# Designing a minibinder against a cyanobacterial nucleotidyltransferase

A surface that mixes charged and oily side chains poses a double problem. A binder has to cover the oily parts closely, and it has to offer partners to any charges it takes away from water. The site considered here, on a nucleotidyltransferase from Cyanophyceae, is such a surface, and the binder is an 88-residue miniprotein. All structures and binding effects below come from computation, with no experiment behind them.

Target sequence: MSSRSWQLRVQDILERIDAISELVIEVSFEDVQNNISLTKAILFDLLVIGEASANIDELIRQKYPEIPWRDIISMRNLVIHEYFRVSLEILWDTVKNDLPTLKQQLQNLLEKESQSSQ

Starting binder: QEFINHLENMMVLFEGLQAEFEVTKKIEDIERKRFRAEDLLGILKTLIEEVKDNIPPDEKEGYEELEEEMEAFLEEIKELLKELEEEQ

In silico complex, binder last:
Amino acid sequence: MSSRSWQLRVQDILERIDAISELVIEVSFEDVQNNISLTKAILFDLLVIGEASANIDELIRQKYPEIPWRDIISMRNLVIHEYFRVSLEILWDTVKNDLPTLKQQLQNLLEKESQSSQ
Amino acid sequence: QEFINHLENMMVLFEGLQAEFEVTKKIEDIERKRFRAEDLLGILKTLIEEVKDNIPPDEKEGYEELEEEMEAFLEEIKELLKELEEEQ
Repeated sequence: MSSRSWQLRVQDILERIDAISELVIEVSFEDVQNNISLTKAILFDLLVIGEASANIDELIRQKYPEIPWRDIISMRNLVIHEYFRVSLEILWDTVKNDLPTLKQQLQNLLEKESQSSQ
Repeated sequence: QEFINHLENMMVLFEGLQAEFEVTKKIEDIERKRFRAEDLLGILKTLIEEVKDNIPPDEKEGYEELEEEMEAFLEEIKELLKELEEEQ
């Protein structure tokens, strides 16, 4: 098994964030309110992001504390165990505001680790 | 009543896992396929525990049927992971 397997999980997370971005291209909050299938797809993708994040090595997560790992990982548990607490407003804010920031943070993480391994 | 009930939520998440598994099987990069399958396995194990721990008396048959389907799917994911281990 690769000693850098966490980097592949970060790439999987980035691809999932991009998939969510494609789901909501030219989609408004009103559209999300009226489309349960879209809401379910987004929730599933957030669940996968949370699981992948939980499987990244703790030492790597500690090296990049600006990334809100605790919140990302807890989204997995929220979707599975407490889905009734997920409001559409929280979901929309996560997609529109939190995920783009996370994408930039993860891209920076991969760039910094690539430079270190040179 | 805006939120789906617990059984329906478990079924929706299970269906998502099954669809994602079909995509995962098509991944060419062996390491990425393995990591994706491992993540799906972890999610599925959590769903199975949630279903087993939260059986209401008036929906027992639905939960037991879902649990059986999830356990069968769990074996499918484990088989893929075993095959990927043999390919290394």

In the starting model, the binder's first helix lies along the target's F44, L47, V79, I80 and Y83. Its second helix crosses a charged stretch that includes the target's R9, D12, E15 and E51, then reaches the target's I80 and H81. Each mutant is made from the best design so far, called the reference, and compared with it. Edits always name binder residues.

## The second helix and its polar partners

What does E50R do on the second helix? It leaves predicted affinity about the same. The glutamate rests against the target's I80 and H81 and hydrogen-bonds to H81. Arginine gives up I80 but bonds to both the side chain and the backbone of H81. Elsewhere, the binder's G42 gains a backbone hydrogen bond to the target's R76, while binder residues 4 to 6 lose theirs to the target's Y83. These changes may offset one another, and the reference keeps E50.

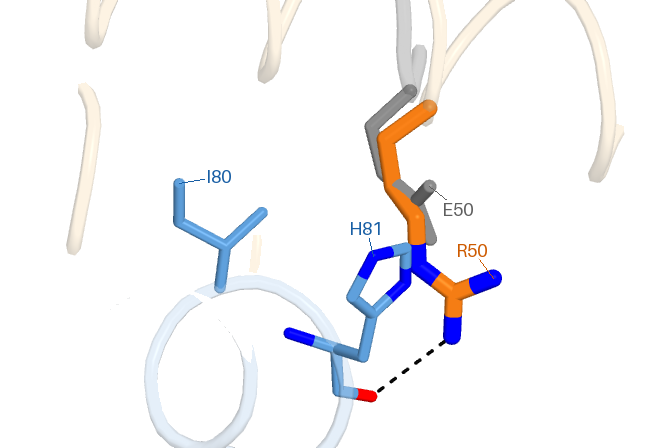
E50R beside the target's I80 and H81, with the old side chain in gray, the new one in orange and target residues in blue. Throughout, dashed lines are the polar contacts of just the one model drawn; some don't hold up in repeat predictions, and the text doesn't count them.

How does R32N fare, earlier in the same helix? The mutant is level with the reference in silico. Arginine forms salt bridges with the target's D12 and E15, whereas the short, neutral asparagine settles against the target's L8. Exposed salt bridges often contribute little because water competes for both charges, which may be why these can be spared. The edit is not carried forward.

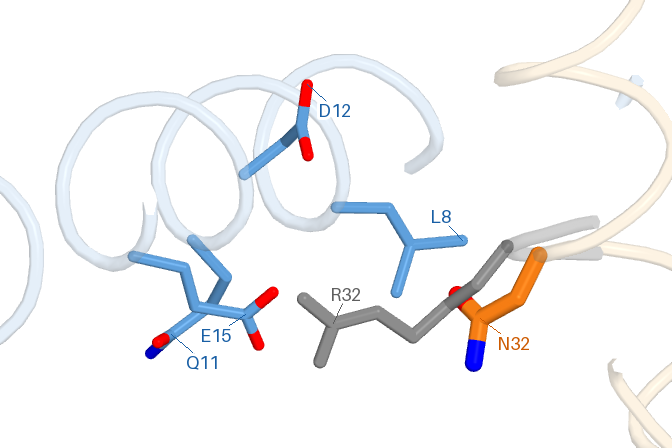
R32N with the target's L8, Q11, D12 and E15.

What happens when N9M/E20D/D39W alters both helices? The result is a poorer predicted binder. On the first helix, M9 still touches the target's Y83 but lacks asparagine's hydrogen bond to the backbone of the target's V79. D20 preserves glutamate's salt bridge to the target's R16 and its contact with F44. On the second helix, W39 spreads over the target's R9, D12, V48, E51 and A52, but forfeits aspartate's salt bridge to R9 and hydrogen bond to N55. The missing polar bonds are a plausible cause, though no single edit can be blamed.

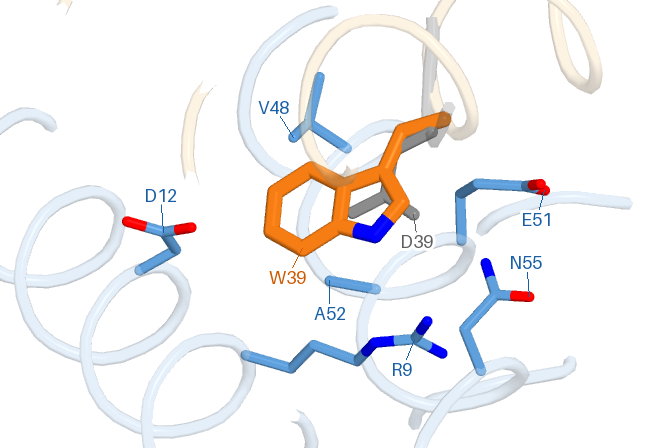
D39W among the target's R9, D12, V48, E51, A52 and N55.

What is the effect of G42Y, one turn further along the second helix? Predicted affinity is lower. Glycine only grazes the target's E51, while tyrosine lies against both E51 and N55. The ring may crowd these polar groups or screen them from water, so the added contact need not be favorable. G42 stays.

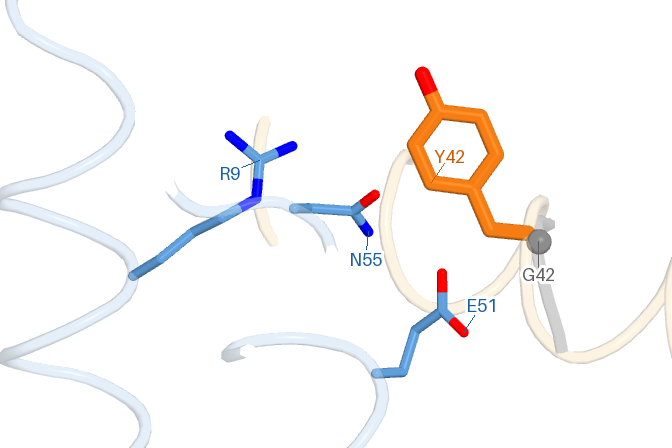
G42Y near the target's R9, E51 and N55.

And F35V, in the middle of that helix? This mutant outperforms the reference in silico and takes its place. Valine touches the same target residues as phenylalanine: S5, L8 and R9. Nearby, the binder's D39 gains close contact with the target's R9, and the binder's R36 moves away from the like charge of the target's R16. There are apparent costs, as D39 nears the target's D12 and the binder's I4 and H6 lose backbone bonds to the target's Y83. One reading is that the smaller side chain lets the helix sit more comfortably.

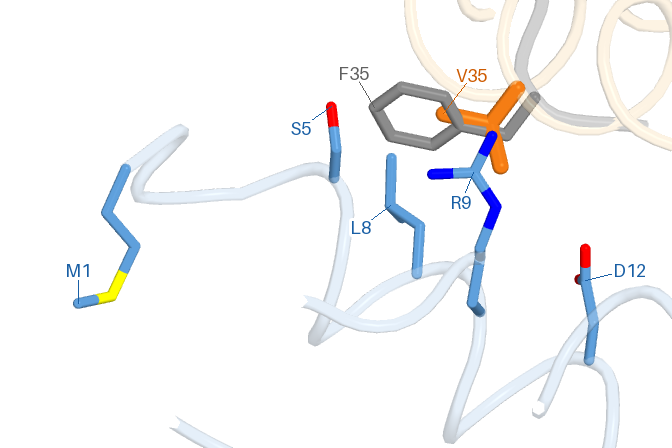
F35V with the target's M1, S5, L8, R9 and D12.

## The first helix and the rim of the site

With V35 in place, what does L17M change on the first helix? Predicted binding is essentially unchanged. Leucine and methionine both lie against the target's F44, and the binder's R36 drifts back toward the target's R16. The aromatic ring appears to accept either a branched or a flexible nonpolar neighbor of this size. The reference retains L17.

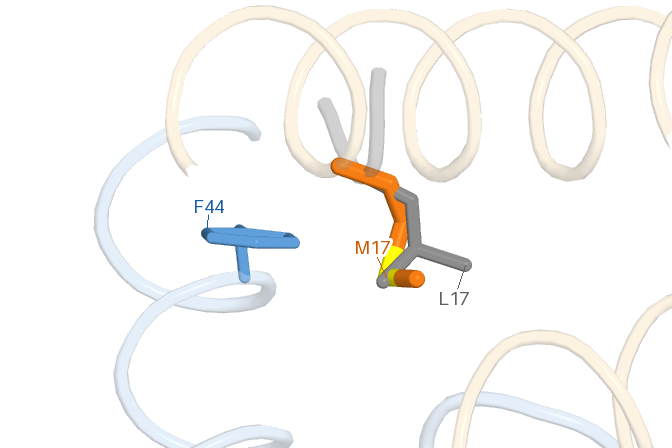
L17M against the target's F44.

How does E2M/E20D/R32W compare? It underperforms by a wide margin in silico. In the reference, E2 on the binder's N-terminal loop just brushes the target's F84. E20 pairs with the target's R16 and touches F44, while R32 hydrogen-bonds to the target's Q11 and pairs with D12 and E15. The mutant cannot be placed reliably on the target, so its new contacts are unknown. Since asparagine was tolerated at position 32, losing that charge is unlikely to be the whole explanation.

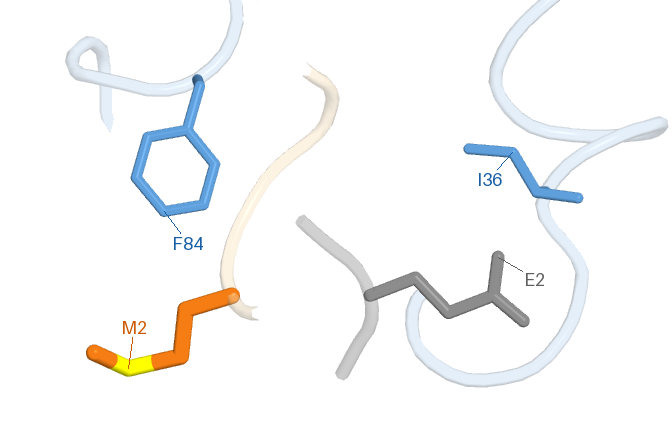
E2M near the target's I36 and F84, with the mutant laid onto the earlier design's pose.

Does E50N make a difference on the second helix? No clear one appears in the prediction, and the reference stands. Asparagine keeps the contact with the target's I80 and the hydrogen bond to H81, although it no longer lies as closely against the histidine. A negative charge seems unnecessary here.

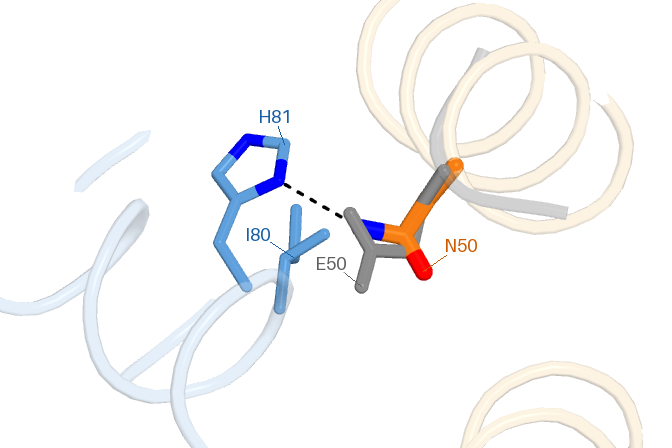
E50N beside the target's I80 and H81.

What about E50Y at the same position? It also ties with the reference in silico and is not kept. Tyrosine covers the target's I80 and H81 without glutamate's hydrogen bond. The binder's E2 gains a salt bridge to the target's R85, while the binder's L13 and L47 lose touch with the target's V79 and I80, respectively. Acidic, basic, amide and aromatic side chains perform alike at position 50, which suggests a permissive rim position.

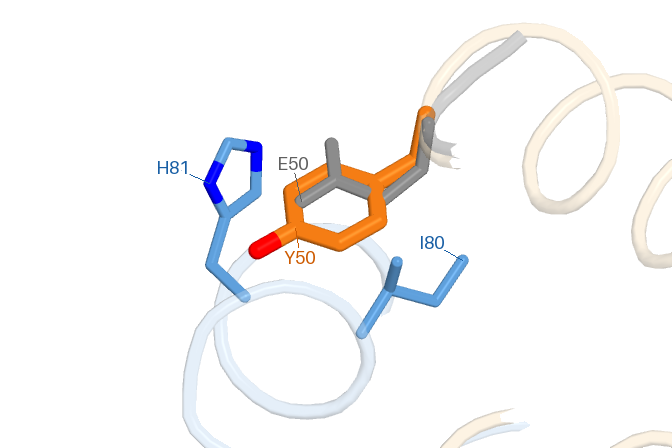
E50Y beside the target's I80 and H81.

## Across both helices

What comes of M10K/D39Q/G42N? A large predicted loss follows. On the first helix, K10 replaces methionine's nonpolar contact with the target's I80 by a hydrogen bond to its backbone, and the binder's L47 also loses I80. Q39 touches the target's E51 but abandons aspartate's bonds to R9 and N55. N42 hydrogen-bonds to the target's E51 and N55, where glycine made little contact. The new bonds may fail to repay a lost salt bridge and a less well covered I80, but the edits cannot be judged separately.

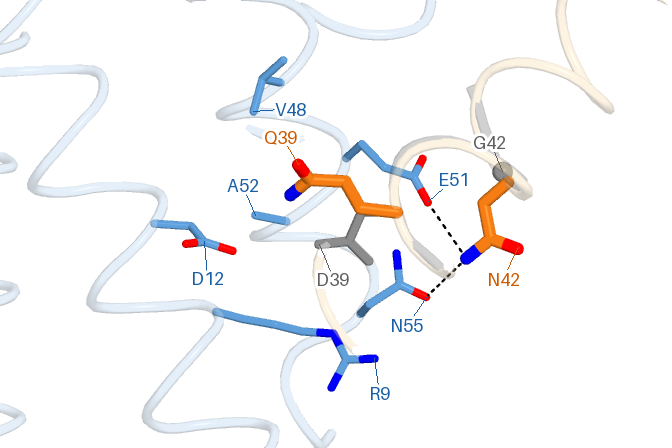
D39Q and G42N among the target's R9, D12, V48, E51, A52 and N55.

How does V12L/L17W/D39T turn out? It is a far poorer predicted binder, with no trustworthy model of the complex. In the reference, V12 and L17 on the first helix meet the target's K40 and F44, respectively, and D39 bonds to the target's R9 and N55. The mutant enlarges both nonpolar side chains and removes the acid, so crowding and lost charge pairing are both possible. Every mutant that replaces D39 underperforms in silico, though always with other edits present.

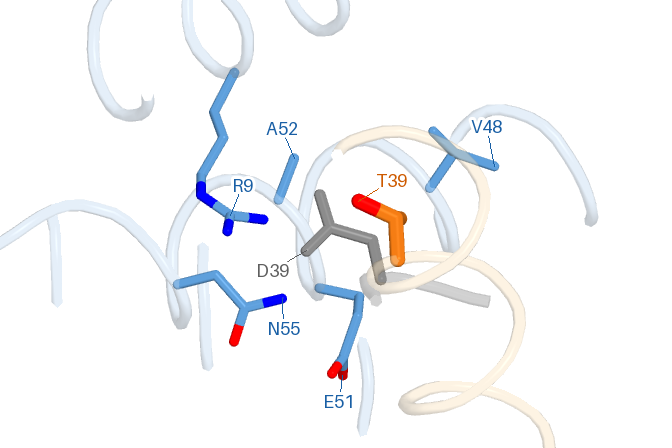
D39T near the target's R9, V48, E51, A52 and N55.

## The N-terminal loop and its neighbors

What does E2D do on its own? Predicted affinity is much lower, and the binder's placement becomes uncertain. The edit keeps the charge and removes one methylene group from a side chain that scarcely reaches the target's F84. The contacts do not explain so large an effect.

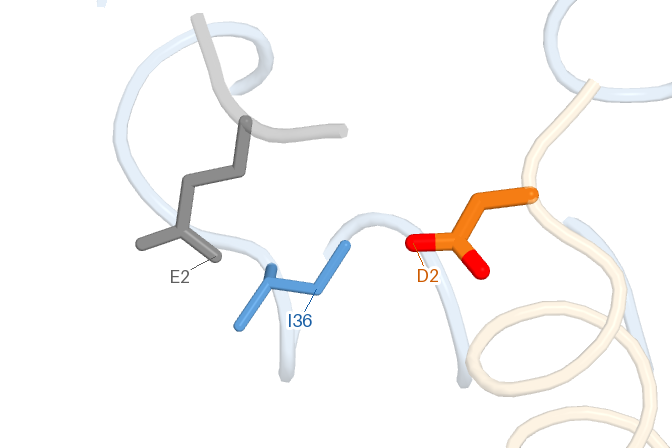
E2D near the target's I36, with the mutant laid onto the earlier design's pose.

What is the result of E2M/N9H/L13F, spanning the loop and first helix? It is a predicted gain, and this mutant becomes the reference. Where glutamate was hardly engaged, M2 nestles among the target's T39, L43, V86, S87 and L88. H9 keeps asparagine's hydrogen bond to the backbone of the target's V79 and adds contact with Y83. L13 touched the target's V79 and I80, whereas F13 reaches L43, F44, L47 and V79. The binder's F3 also gains the target's L43, and its H6 recovers a backbone bond to the target's Y83.

Fuller coverage of this nonpolar patch, with the backbone bond preserved, is a likely explanation. The credit belongs to the edits together, especially as E2M also appeared in a mutant with a large predicted loss.

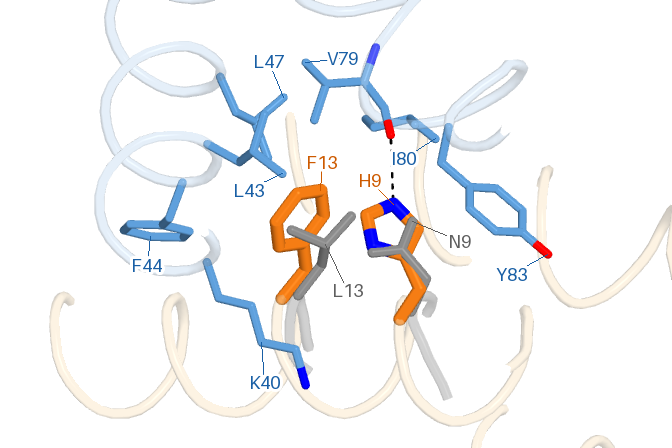
L13F and N9H with the target's K40, L43, F44, L47, V79, I80 and Y83.

How does F3I affect this loop? Predicted affinity holds roughly steady, so F3 remains. Phenylalanine lies against the target's K40, L43 and Y83, while isoleucine finds no lasting partner. The binder's M2 loses the target's L88, and its E31 gains a hydrogen bond to the target's S5. The ring's contacts seem to matter less than the model's appearance suggests.

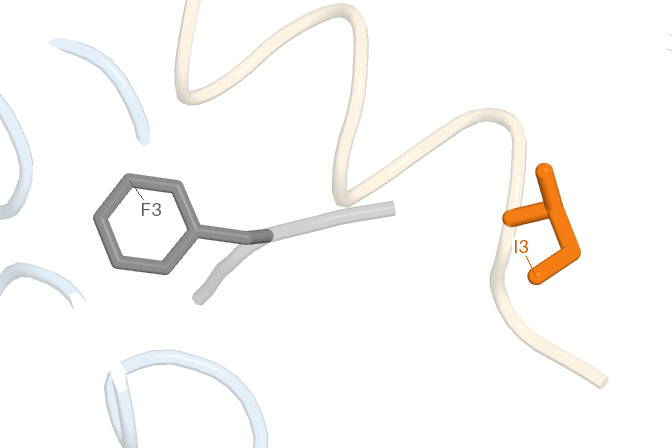
F3I, with the old binder laid onto the new pose and no target residue close enough to be drawn.

## Positions of light contact

What follows from E31K, near the start of the second helix? The mutant falls far below the reference in silico. Glutamate only skims the target's S2, R4 and L8, and lysine skims L8 alone. However, the binder's D29 loses its salt bridge to the target's R4, and the binder's F3 loses the target's L43 and Y83. Reversing a charge near R4 may repel this end of the helix and shift the whole binder.

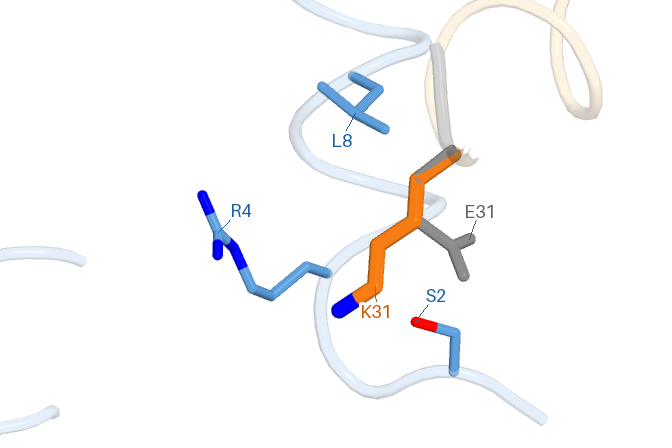
E31K near the target's S2, R4 and L8.

Does G16L alter the picture on the first helix? It is neither a better nor a poorer predicted binder, and it is not adopted. Glycine hardly meets the target's F44, while leucine rests against it. The binder's F13, L17 and E20 already touch that ring, so further coverage may add little.

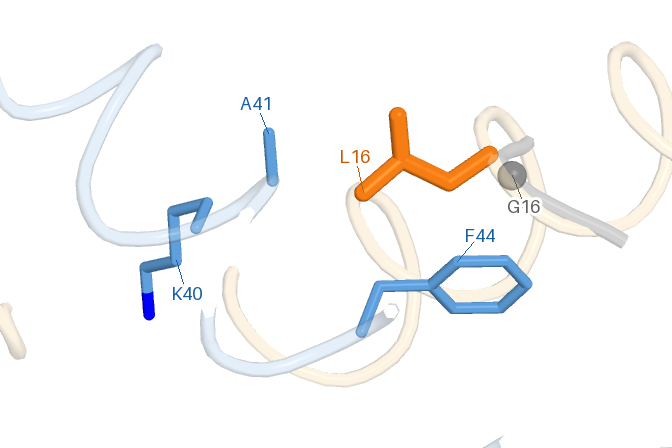
G16L with the target's K40, A41 and F44.

## What the target wants from a binder

The best design overall carries E2M/N9H/L13F/F35V. It outperforms the starting binder in silico, and its interface is modelled with confidence.

Final binder: QMFINHLEHMMVFFEGLQAEFEVTKKIEDIERKRVRAEDLLGILKTLIEEVKDNIPPDEKEGYEELEEEMEAFLEEIKELLKELEEEQ

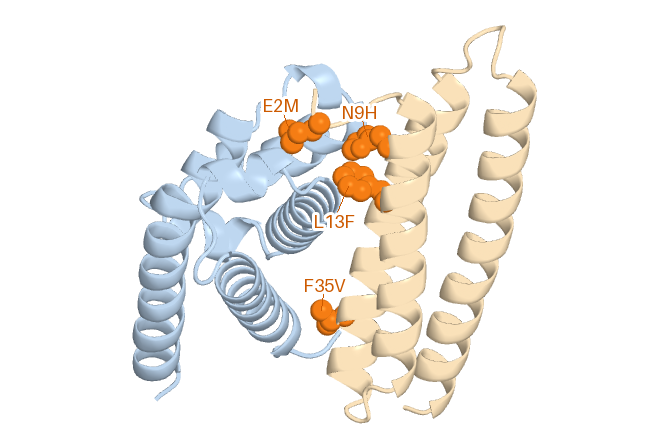
The whole final complex, with the target in pale blue, the binder in pale orange and side chains that differ from the start as orange spheres.

The predictions favor nonpolar coverage of the target's L43, F44, L47, V79 and the loop around V86. Binder M2 and F13 supply it as a set with H9, which bonds to the backbone of the target's V79. Position 17 accepts leucine or methionine. Binder I43, T46 and L47 extend the interface to the target's V48 and I80, although they were never varied.

On the charged side, the predictions favor valine over phenylalanine at binder position 35, and glutamate over lysine at 31, near the target's R4. They also support keeping D39 opposite the target's R9 and N55, though that evidence comes only from combined edits. Binder positions 3, 16 and 50 tolerate the single edits tried, as does 32 with asparagine.

The changes to avoid, on the same computed evidence, are tyrosine in place of G42, a positive charge at 31 and aspartate at 2. The predictions favor side chains that suit the size and charge of their target neighbors, and extra contact alone is not enough to produce a predicted gain.